The target was an alpha-L-rhamnosidase C-terminal domain-containing protein from Actinomycetes.

Target sequence: MLEGVLGVTVTGAGGSTVRIAPADAGLDHAVGTQWTERGQVGVDWTRTPHWVNTMVDVPVNVTATIALSVVPGSDYHLAGADVWYLGVQDGRALSRVGSGRSTSMAHQQH

Starting nanobody, numbered sequentially along the chain: QVQLQESGGGLVQPGGSLRLSCAASGLISSSAAMSWYRQAPGKERELVATTNGGDGYKQYADSVKGRFTISRDNAKNTVSLQMNSLKPEDTAVYYCNLVRYRDYDIDDYWGQGTQVTVSS

Predicted starting complex, target first:
């Protein structure tokens, strides 16, 4: 329910890792929280024809992977001190973040 | 299924060097990201260095910049961490990590860890 709209999926045992992949379900933005065994994951994402911006709050002892849609050859930006770029895989720019608040932004071209 | 095995840990004096290696087995995408994490007693696990498979982009934690170098050999499916000028605060269990994203799915693989102890 909120998992599909916010794009949050628990991927690791005991809630140790989560995936955050904003859905393309006709929405331009979504804000909310998703409860996990290790606490609440907060997500606030906004999509325009050119950009997807995702802000996340990640509980302690949780590692999140943010997957943002990109087109081949497009630029993307990682914003926030604790955001780690993992490259492009299967059409998504991947970022890894630890606990705390982080922001990721990817250029998206229709 | 991917399996990761770390090696190269040990006891070293401050100022010394170690080279960690991580061998990956199984079906590995060349685009998968590989990273080194570490966890000291009583602390959260922290990312130390990462390299992606595509353009070979590399990142380091501020605490290790200039001292640690990550390298990757796609032909051997290995990632290594050269650790120079080691300090007591580098003491931790070091973990190899591989992240693969395909078909809206994330595979997150972890090794068993190798102990690095920096002590006089």
């Amino acid at each position: 329910m909120l998992e599909g709209v916010l794009g949050v999926t628990v991927t690791g045992a005991g809630g140790s890792t989560v995936r955050i992949a904003p859905a393309d379900a006709g929405l331009d933005h979504a804000v909310g929280t998703q409860w996990t065994e290790r606490g609440q994951v907060g997500v606030d994402w906004t999509r325009t024809p050119h950009w997807v911006n995702t802000m996340v709050d990640v509980p302690v002892n949780v590692t999140a992977t943010i997957a943002l849609s990109v087109v081949p050859g497009s630029d993307y930006h990682l914003a926030g001190a604790d955001v780690w770029y993992l490259g492009v895989q299967d059409g998504r720019a991947l970022s890894r973040v630890g606990s705390g608040r982080s922001t990721s932004m990817a250029h998206q071209q229709h | 299924q991917v399996q990761l095995q770390e090696s190269g840990g040990g006891l070293v004096q401050p100022g010394g060097s170690l080279r960690l290696s991580c061998a990956a087995s199984g079906l590995i995408s060349s685009s998968a990201a590989m990273s080194w994490y570490r966890q000291a007693p009583g602390k959260e696990r922290e990312l130390v260095a990462t390299t992606n498979g595509g353009d070979g982009y590399k990142q380091y934690a501020d605490s290790v910049k200039g001292r640690f170098t990550i390298s990757r050999d796609n032909a051997k499916n290995t990632v290594s961490l050269q650790m120079n000028s080691l300090k007591p605060e580098d003491t931790a269990v070091y973990y190899c990590n591989l992240v693969r994203y395909r078909d809206y799915d994330i595979d997150d693989y972890w090794g068993q860890g190798t102990q690095v102890t920096v002590s006089s």

Every structure and outcome here is a computational prediction, and none was measured in an assay.

## Step 1: Positions 50, 52 and 57

We began with tyrosine in place of Thr50, lysine in place of Asn52 and isoleucine in place of Tyr57: likely a far poorer binder than the starting design. The original CDR2 residues had rested on the target strand from Trp84 to Gly87. The variant could not be placed reliably, so no culprit could be identified.

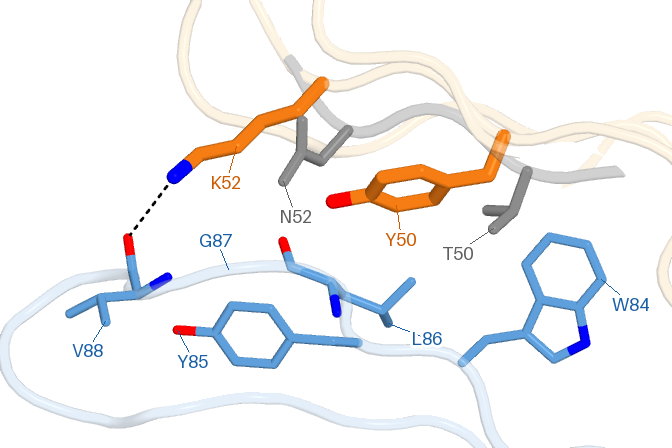
Tyrosine and lysine (orange) in place of Thr50 and Asn52 (gray), beside target Trp84 through Val88 (blue). The close-ups each come from a single predicted structure, whose polar contacts are dashed; the description keeps to bonds found in a majority of the models.

## Step 2: Positions 50, 99 and 101

When the running best, still the starting design, took tryptophan in place of Thr50, tyrosine in place of Val99 and lysine in place of Tyr101, predicted binding declined steeply. Tyr101 had sat against target Arg92 and Leu94, where a positive charge may be unwelcome. With no dependable structure, that remained a guess.

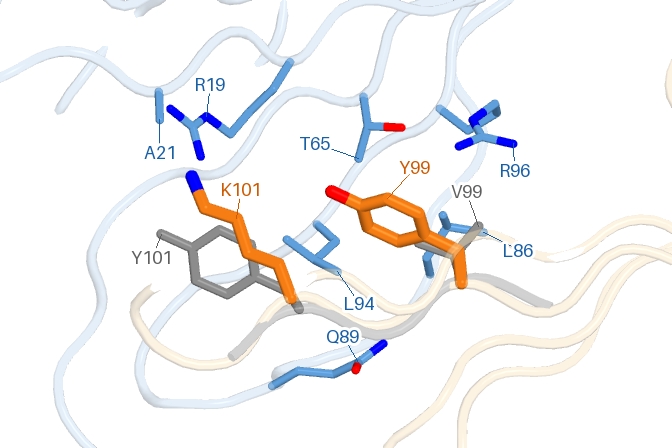
Lysine in place of Tyr101 and tyrosine in place of Val99, overlaid on the earlier pose near target Arg19, Leu86 and Leu94.

## Step 3: Positions 59 and 101

With valine in place of Gln59 and glutamate in place of Tyr101, the interface was predicted to weaken. Glu101 formed salt bridges with target Arg19 and Arg92 but gave up the ring's contact with Ala67 and Asp90. Val59 lost the hydrogen bond to the target's Tyr85 backbone. The new charge pairs apparently could not cover these losses.

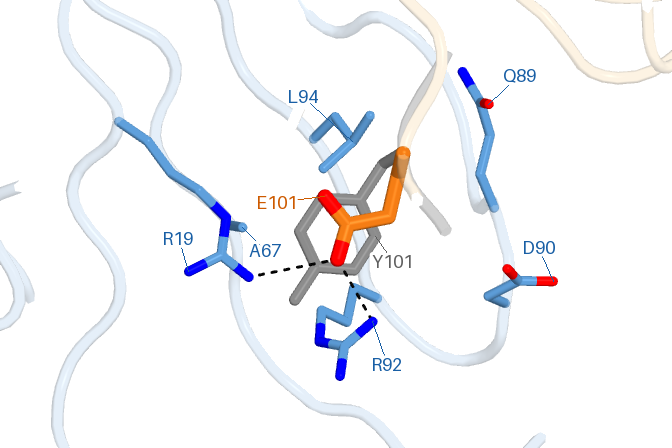
Glutamate in place of Tyr101, among target Arg19, Gln89, Arg92 and Leu94.

## Step 4: Positions 33, 97 and 105

Next came isoleucine in place of Ala33, aspartate in place of Asn97 and glutamine in place of Asp105: likely a much poorer binder. Ala33, in CDR1, had touched target Leu86, while the others only grazed the target. Isoleucine may have crowded that spot, but the modelled complex was too uncertain to tell.

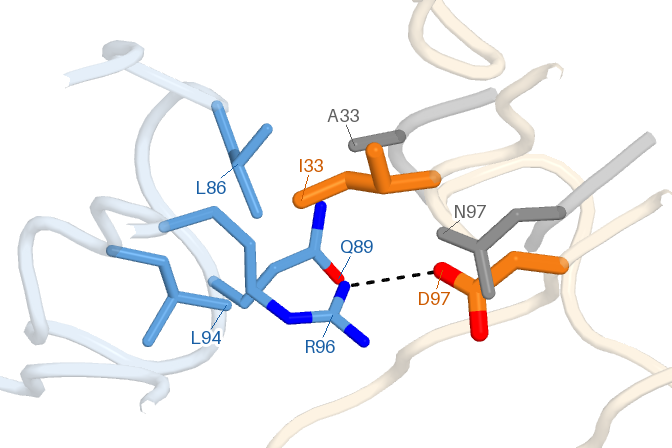
Isoleucine in place of Ala33 and aspartate in place of Asn97, near target Leu86 and Arg96.

## Step 5: Positions 32, 50 and 57

When leucine went in place of Ala32, phenylalanine in place of Thr50 and valine in place of Tyr57, computed binding fell sharply, with no convincing placement. Thr50 had lain against target Trp84 and Leu86. Every aromatic tried at this position had accompanied a collapse, suggesting limited room, although none was tested alone.

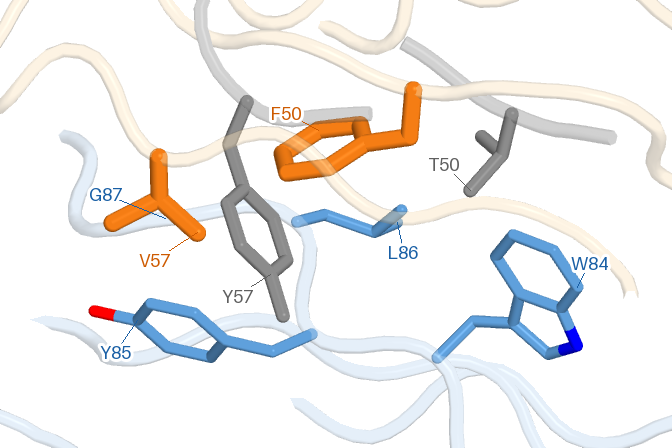
Phenylalanine in place of Thr50 and valine in place of Tyr57, beside target Trp84, Tyr85 and Leu86.

## Step 6: Positions 101, 103 and 108

With alanine in place of Tyr101, leucine in place of Asp103 and glutamine in place of Asp108, the interface was expected to become far weaker. CDR3 lost both the ring that had covered target Gln89, Arg92 and Leu94 and the charge paired with target Arg96. No trustworthy arrangement emerged to show which substitution mattered.

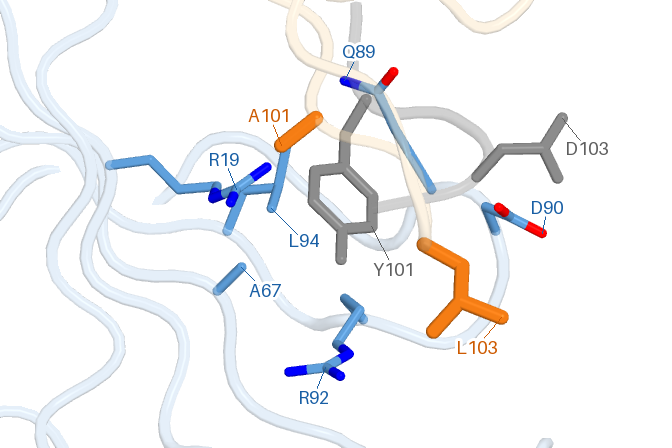
Alanine in place of Tyr101 and leucine in place of Asp103, overlaid on the earlier pose near target Asp90, Arg92 and Leu94.

## Step 7: Positions 33, 52 and 108

Methionine in place of Ala33, phenylalanine in place of Asn52 and threonine in place of Asp108 gave a binder predicted to be far poorer. Ala33 and Asn52 had both met target Leu86, so enlarging them together may have spoiled the fit. Asp108's charge went too, and the unresolved binding geometry left these effects tangled.

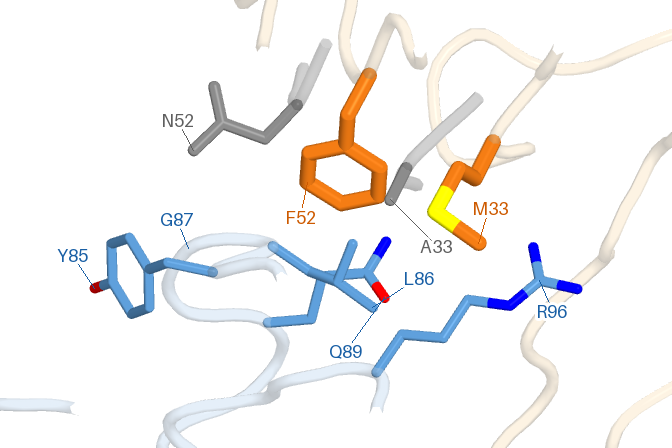
Phenylalanine in place of Asn52 and methionine in place of Ala33, near target Tyr85, Leu86 and Gly87.

## Step 8: Positions 32, 101 and 108

When the running best took glutamate in place of Ala32, valine in place of Tyr101 and asparagine in place of Asp108, modelled binding declined. Glu32 reached target Gln89, and Asn108 held target Arg96 by a hydrogen bond instead of a salt bridge. Val101 lost touch with target Ala67, Asp90 and Arg92, which plausibly contributed.

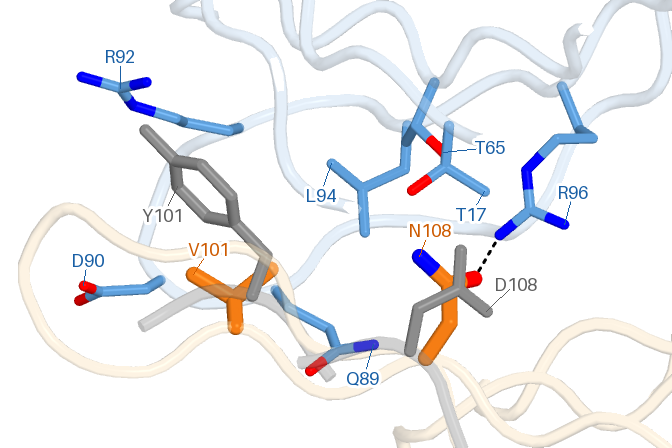
Valine in place of Tyr101 and asparagine in place of Asp108, with target Gln89, Leu94 and Arg96.

## Step 9: Positions 31, 59 and 108

With isoleucine in place of Ser31, asparagine in place of Gln59 and serine in place of Asp108, the predicted interface became much weaker. The original residues had bonded to target Gln89, Tyr85 and Arg96, respectively. Shorter side chains at 59 and 108 might not span those gaps, but there was no reliable complex to check.

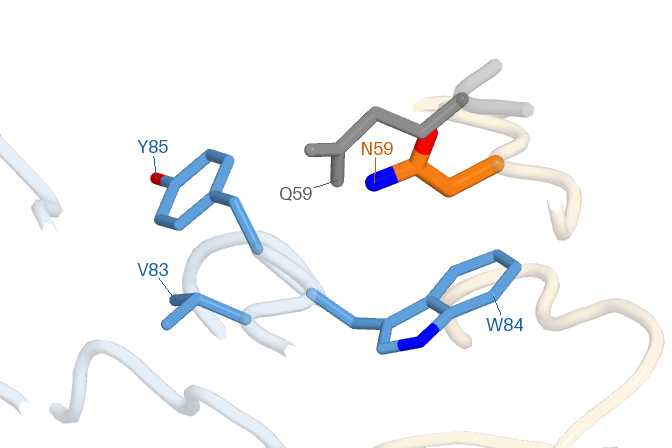
Asparagine in place of Gln59, beside target Val83, Trp84 and Tyr85.

## Step 10: Position 108

Then came threonine in place of Asp108, alone: likely on par with the running best, which stayed unchanged. The salt bridge to target Arg96 vanished, while hydrogen bonds appeared elsewhere, to target Val83 and Arg92. That bridge seemed dispensable here, so its loss alone probably did not explain step 7.

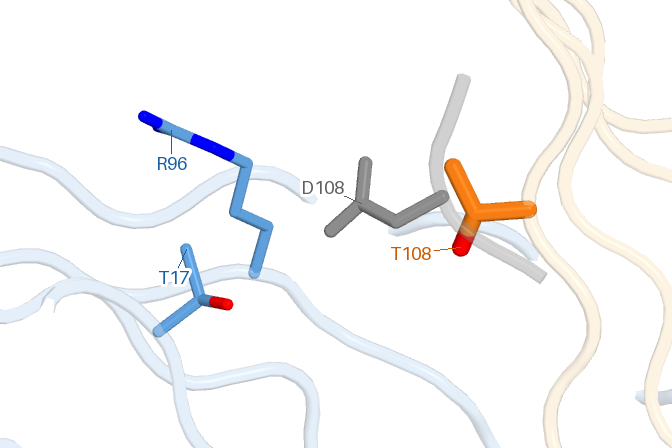
Threonine in place of Asp108, near target Thr17 and Arg96.

## Step 11: Position 101

When tryptophan was introduced in place of Tyr101, predicted binding improved, and this became the running best. Tryptophan kept the backbone hydrogen bond to target Gln89 and the contacts with Ala67, Arg92 and Leu94, leaving Asp90 but reaching Arg19 and Ala21. Its broader ring probably suited this mixture of nonpolar side chains and arginines, which can stack against aromatic faces.

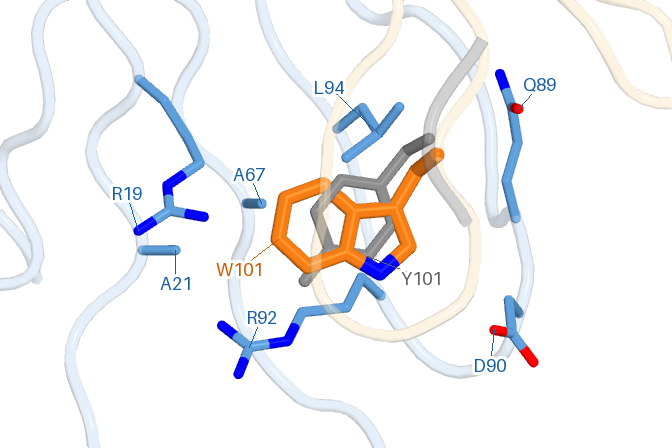
Tryptophan in place of Tyr101, among target Arg19, Ala21, Ala67, Arg92 and Leu94.

## Step 12: Position 102

With lysine in place of Arg102, the modelled interface became neither stronger nor weaker, and the substitution was not kept. Both side chains were positive, and both merely brushed target Asp90. Nearby, the binder's Tyr104 gained contacts while its Asp105 lost a salt bridge, with no apparent net effect.

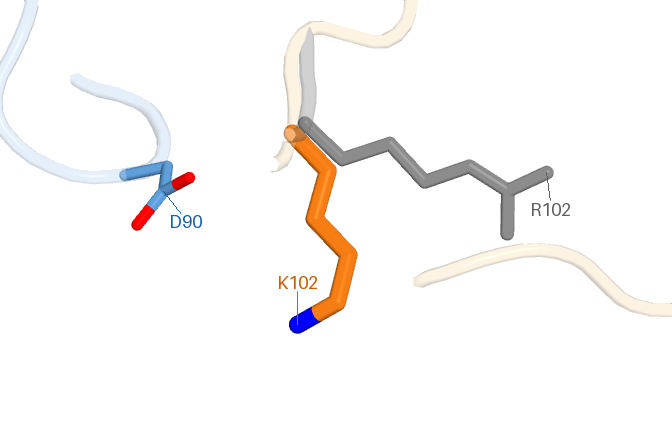
Lysine in place of Arg102, near target Asp90.

## Step 13: Positions 31, 99 and 101

Alanine in place of Ser31, tyrosine in place of Val99 and aspartate in place of Trp101 gave a binder predicted to be better, and all were carried forward. Each position kept its backbone hydrogen bond to target Gln89. Tyr99 extended beyond target Leu86 to Thr65, Leu94 and Arg96. The binder's Asp101 and Asp103 formed salt bridges with target Arg19, and its Arg100 paired with target Asp90.

Recall that tyrosine at 99 had fared badly in step 2, and an acid at 101 in step 3, each in different company. Perhaps they worked together here, with Tyr99 supplying packing as position 101 traded its ring for a charge.

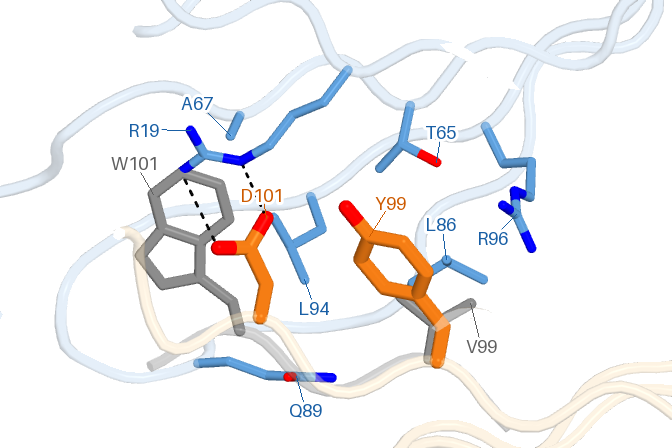
Aspartate in place of Trp101 and tyrosine in place of Val99, with target Arg19, Thr65, Leu86 and Leu94.

## Step 14: Position 59

When valine went in place of Gln59, computed binding held steady, and the running best kept its glutamine. Valine still leaned on target Trp84 but lost the hydrogen bond to Tyr85. That bond apparently mattered little here, hinting that the glutamate at 101 had been the larger problem in step 3.

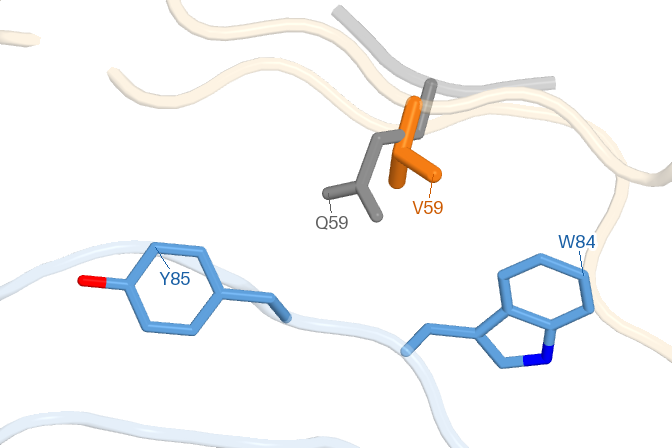
Valine in place of Gln59, beside target Trp84 and Tyr85.

## Step 15: Positions 50 and 97

With serine in place of Thr50 and glycine in place of Asn97, the interface was predicted to become far weaker. Serine, lacking threonine's methyl group, retained target Trp84 but lost Leu86. Glycine gave up a hydrogen bond to target Arg96 and may have loosened the base of CDR3. Either substitution could have been responsible.

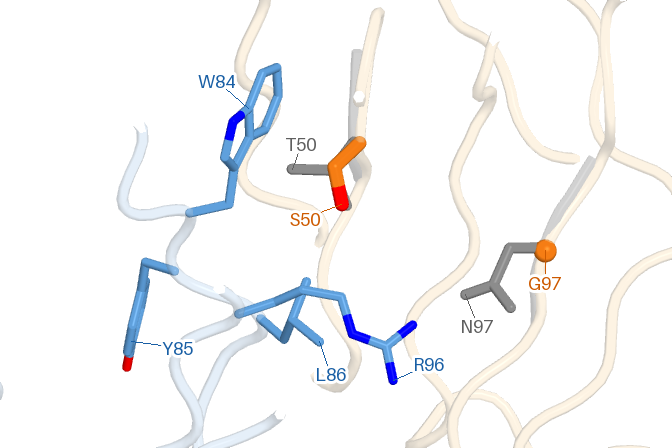
Serine in place of Thr50 and glycine in place of Asn97, near target Trp84, Leu86 and Arg96.

## Step 16: Positions 52 and 57

Next were phenylalanine in place of Asn52 and isoleucine in place of Tyr57: a better binder by prediction, so both entered the running best. Where Asn52 had met only target Leu86, Phe52 lay across Tyr85, Leu86 and Gly87. Glycine leaves a strand's backbone open to a flat ring, which may explain the fit. Ile57 made no lasting contact, but neither substitution was tested alone.

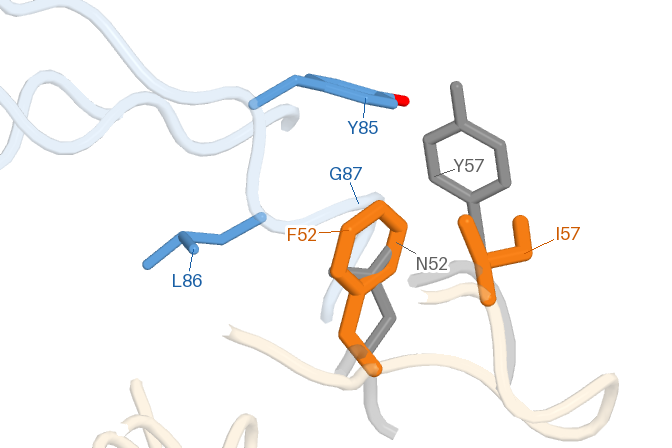
Phenylalanine in place of Asn52 and isoleucine in place of Tyr57, with target Tyr85, Leu86 and Gly87.

## Step 17: Position 101

When histidine was introduced in place of Asp101, predicted binding dropped steeply. Aspartate had by now been forming salt bridges with target Arg19 and Arg92. Histidine, usually neutral, lost them, and the binder's Asp103 also lost its bridge to Arg19. This lone substitution suggested that the negative charge had become important in this version of the loop.

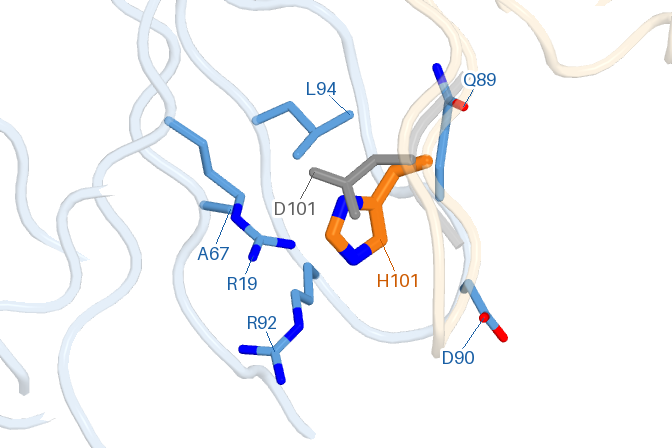
Histidine in place of Asp101, among target Arg19, Gln89, Arg92 and Leu94.

## Step 18: Positions 52, 106 and 108

With methionine in place of Phe52, valine in place of Ile106 and asparagine in place of Asp108, the computed interface became much weaker. Met52 touched the same target residues as the ring. Val106, however, drew back from target Thr11 and Arg19, and Asn108 exchanged the salt bridge to target Arg96 for a hydrogen bond to Thr17. Several modest losses may have added up.

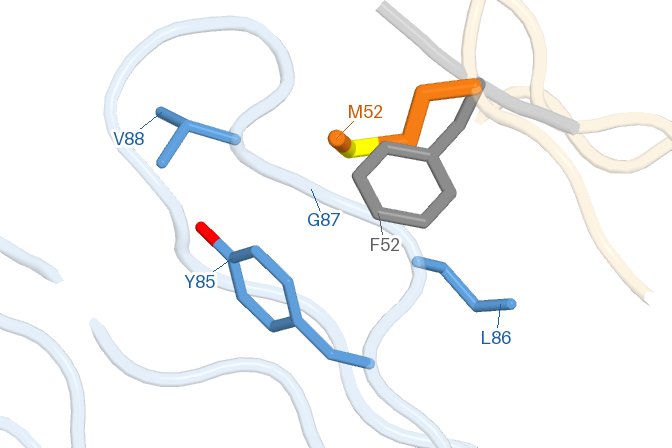
Methionine in place of Phe52, beside target Tyr85 through Val88.

## Step 19: Positions 50, 97 and 100

Serine in place of Thr50, glutamine in place of Asn97 and proline in place of Arg100 gave a binder expected to be far poorer, whose position on the target was uncertain. Arg100 had bonded to target Gln89 and Asp90. Proline removed that side chain and might have distorted the neighbouring backbone, though changes at 50 and 97 had already fared badly without it.

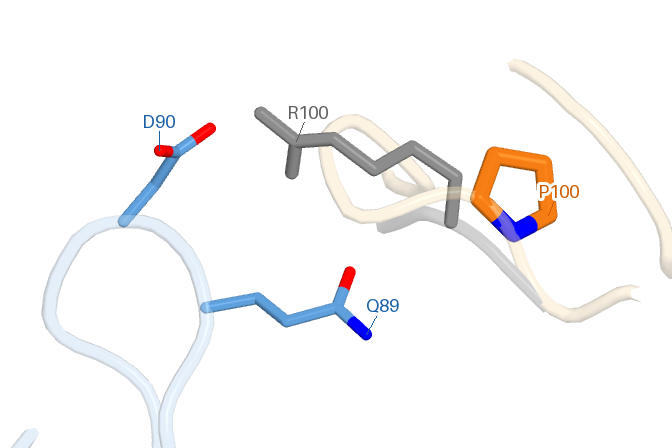
Proline in place of Arg100, overlaid on the earlier pose near target Gln89 and Asp90.

## What the predictions favored

The overall best was the design from step 16, predicted to bind far better than the start. It differed by carrying Ala31, Phe52, Ile57, Tyr99 and Asp101.

Final sequence: QVQLQESGGGLVQPGGSLRLSCAASGLISSAAAMSWYRQAPGKERELVATTFGGDGIKQYADSVKGRFTISRDNAKNTVSLQMNSLKPEDTAVYYCNLYRDRDYDIDDYWGQGTQVTVSS

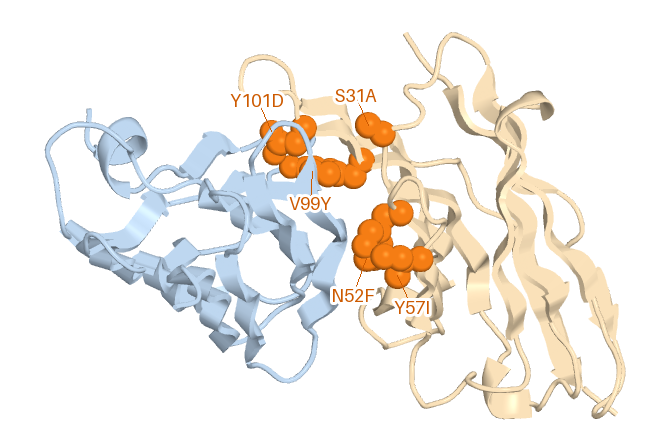
The whole final complex, with the target pale blue, the binder pale orange and side chains that differ from the start as orange spheres.

In CDR3, the predictions favored packing combined with complementary charge: Tyr99 against target Thr65 and Leu94, Arg100 paired with target Asp90, and Asp101 engaging target Arg19 and Arg92, supported by the binder's Asp103. While position 99 was still valine, tryptophan did best at 101. Backbone hydrogen bonds from binder positions 31, 99 and 101 to target Gln89 survived every improvement.

Along target Trp84 to Gly87, the favored design placed an aromatic ring at 52 while keeping the compact Ala33 and Thr50. Its framework took part too, with Leu47 and Ala61 against target Trp84 and Tyr37 bonded to target Arg96. Binder positions 59, 102 and 108 each tolerated the one substitution tried there alone.

The clearest thing to avoid was replacing the established Asp101 with histidine. More tentatively, since these changes came in groups, the predictions discouraged bulk at 33 or 50, trimming Thr50 or Ile106, replacing Asn97, and proline at 100.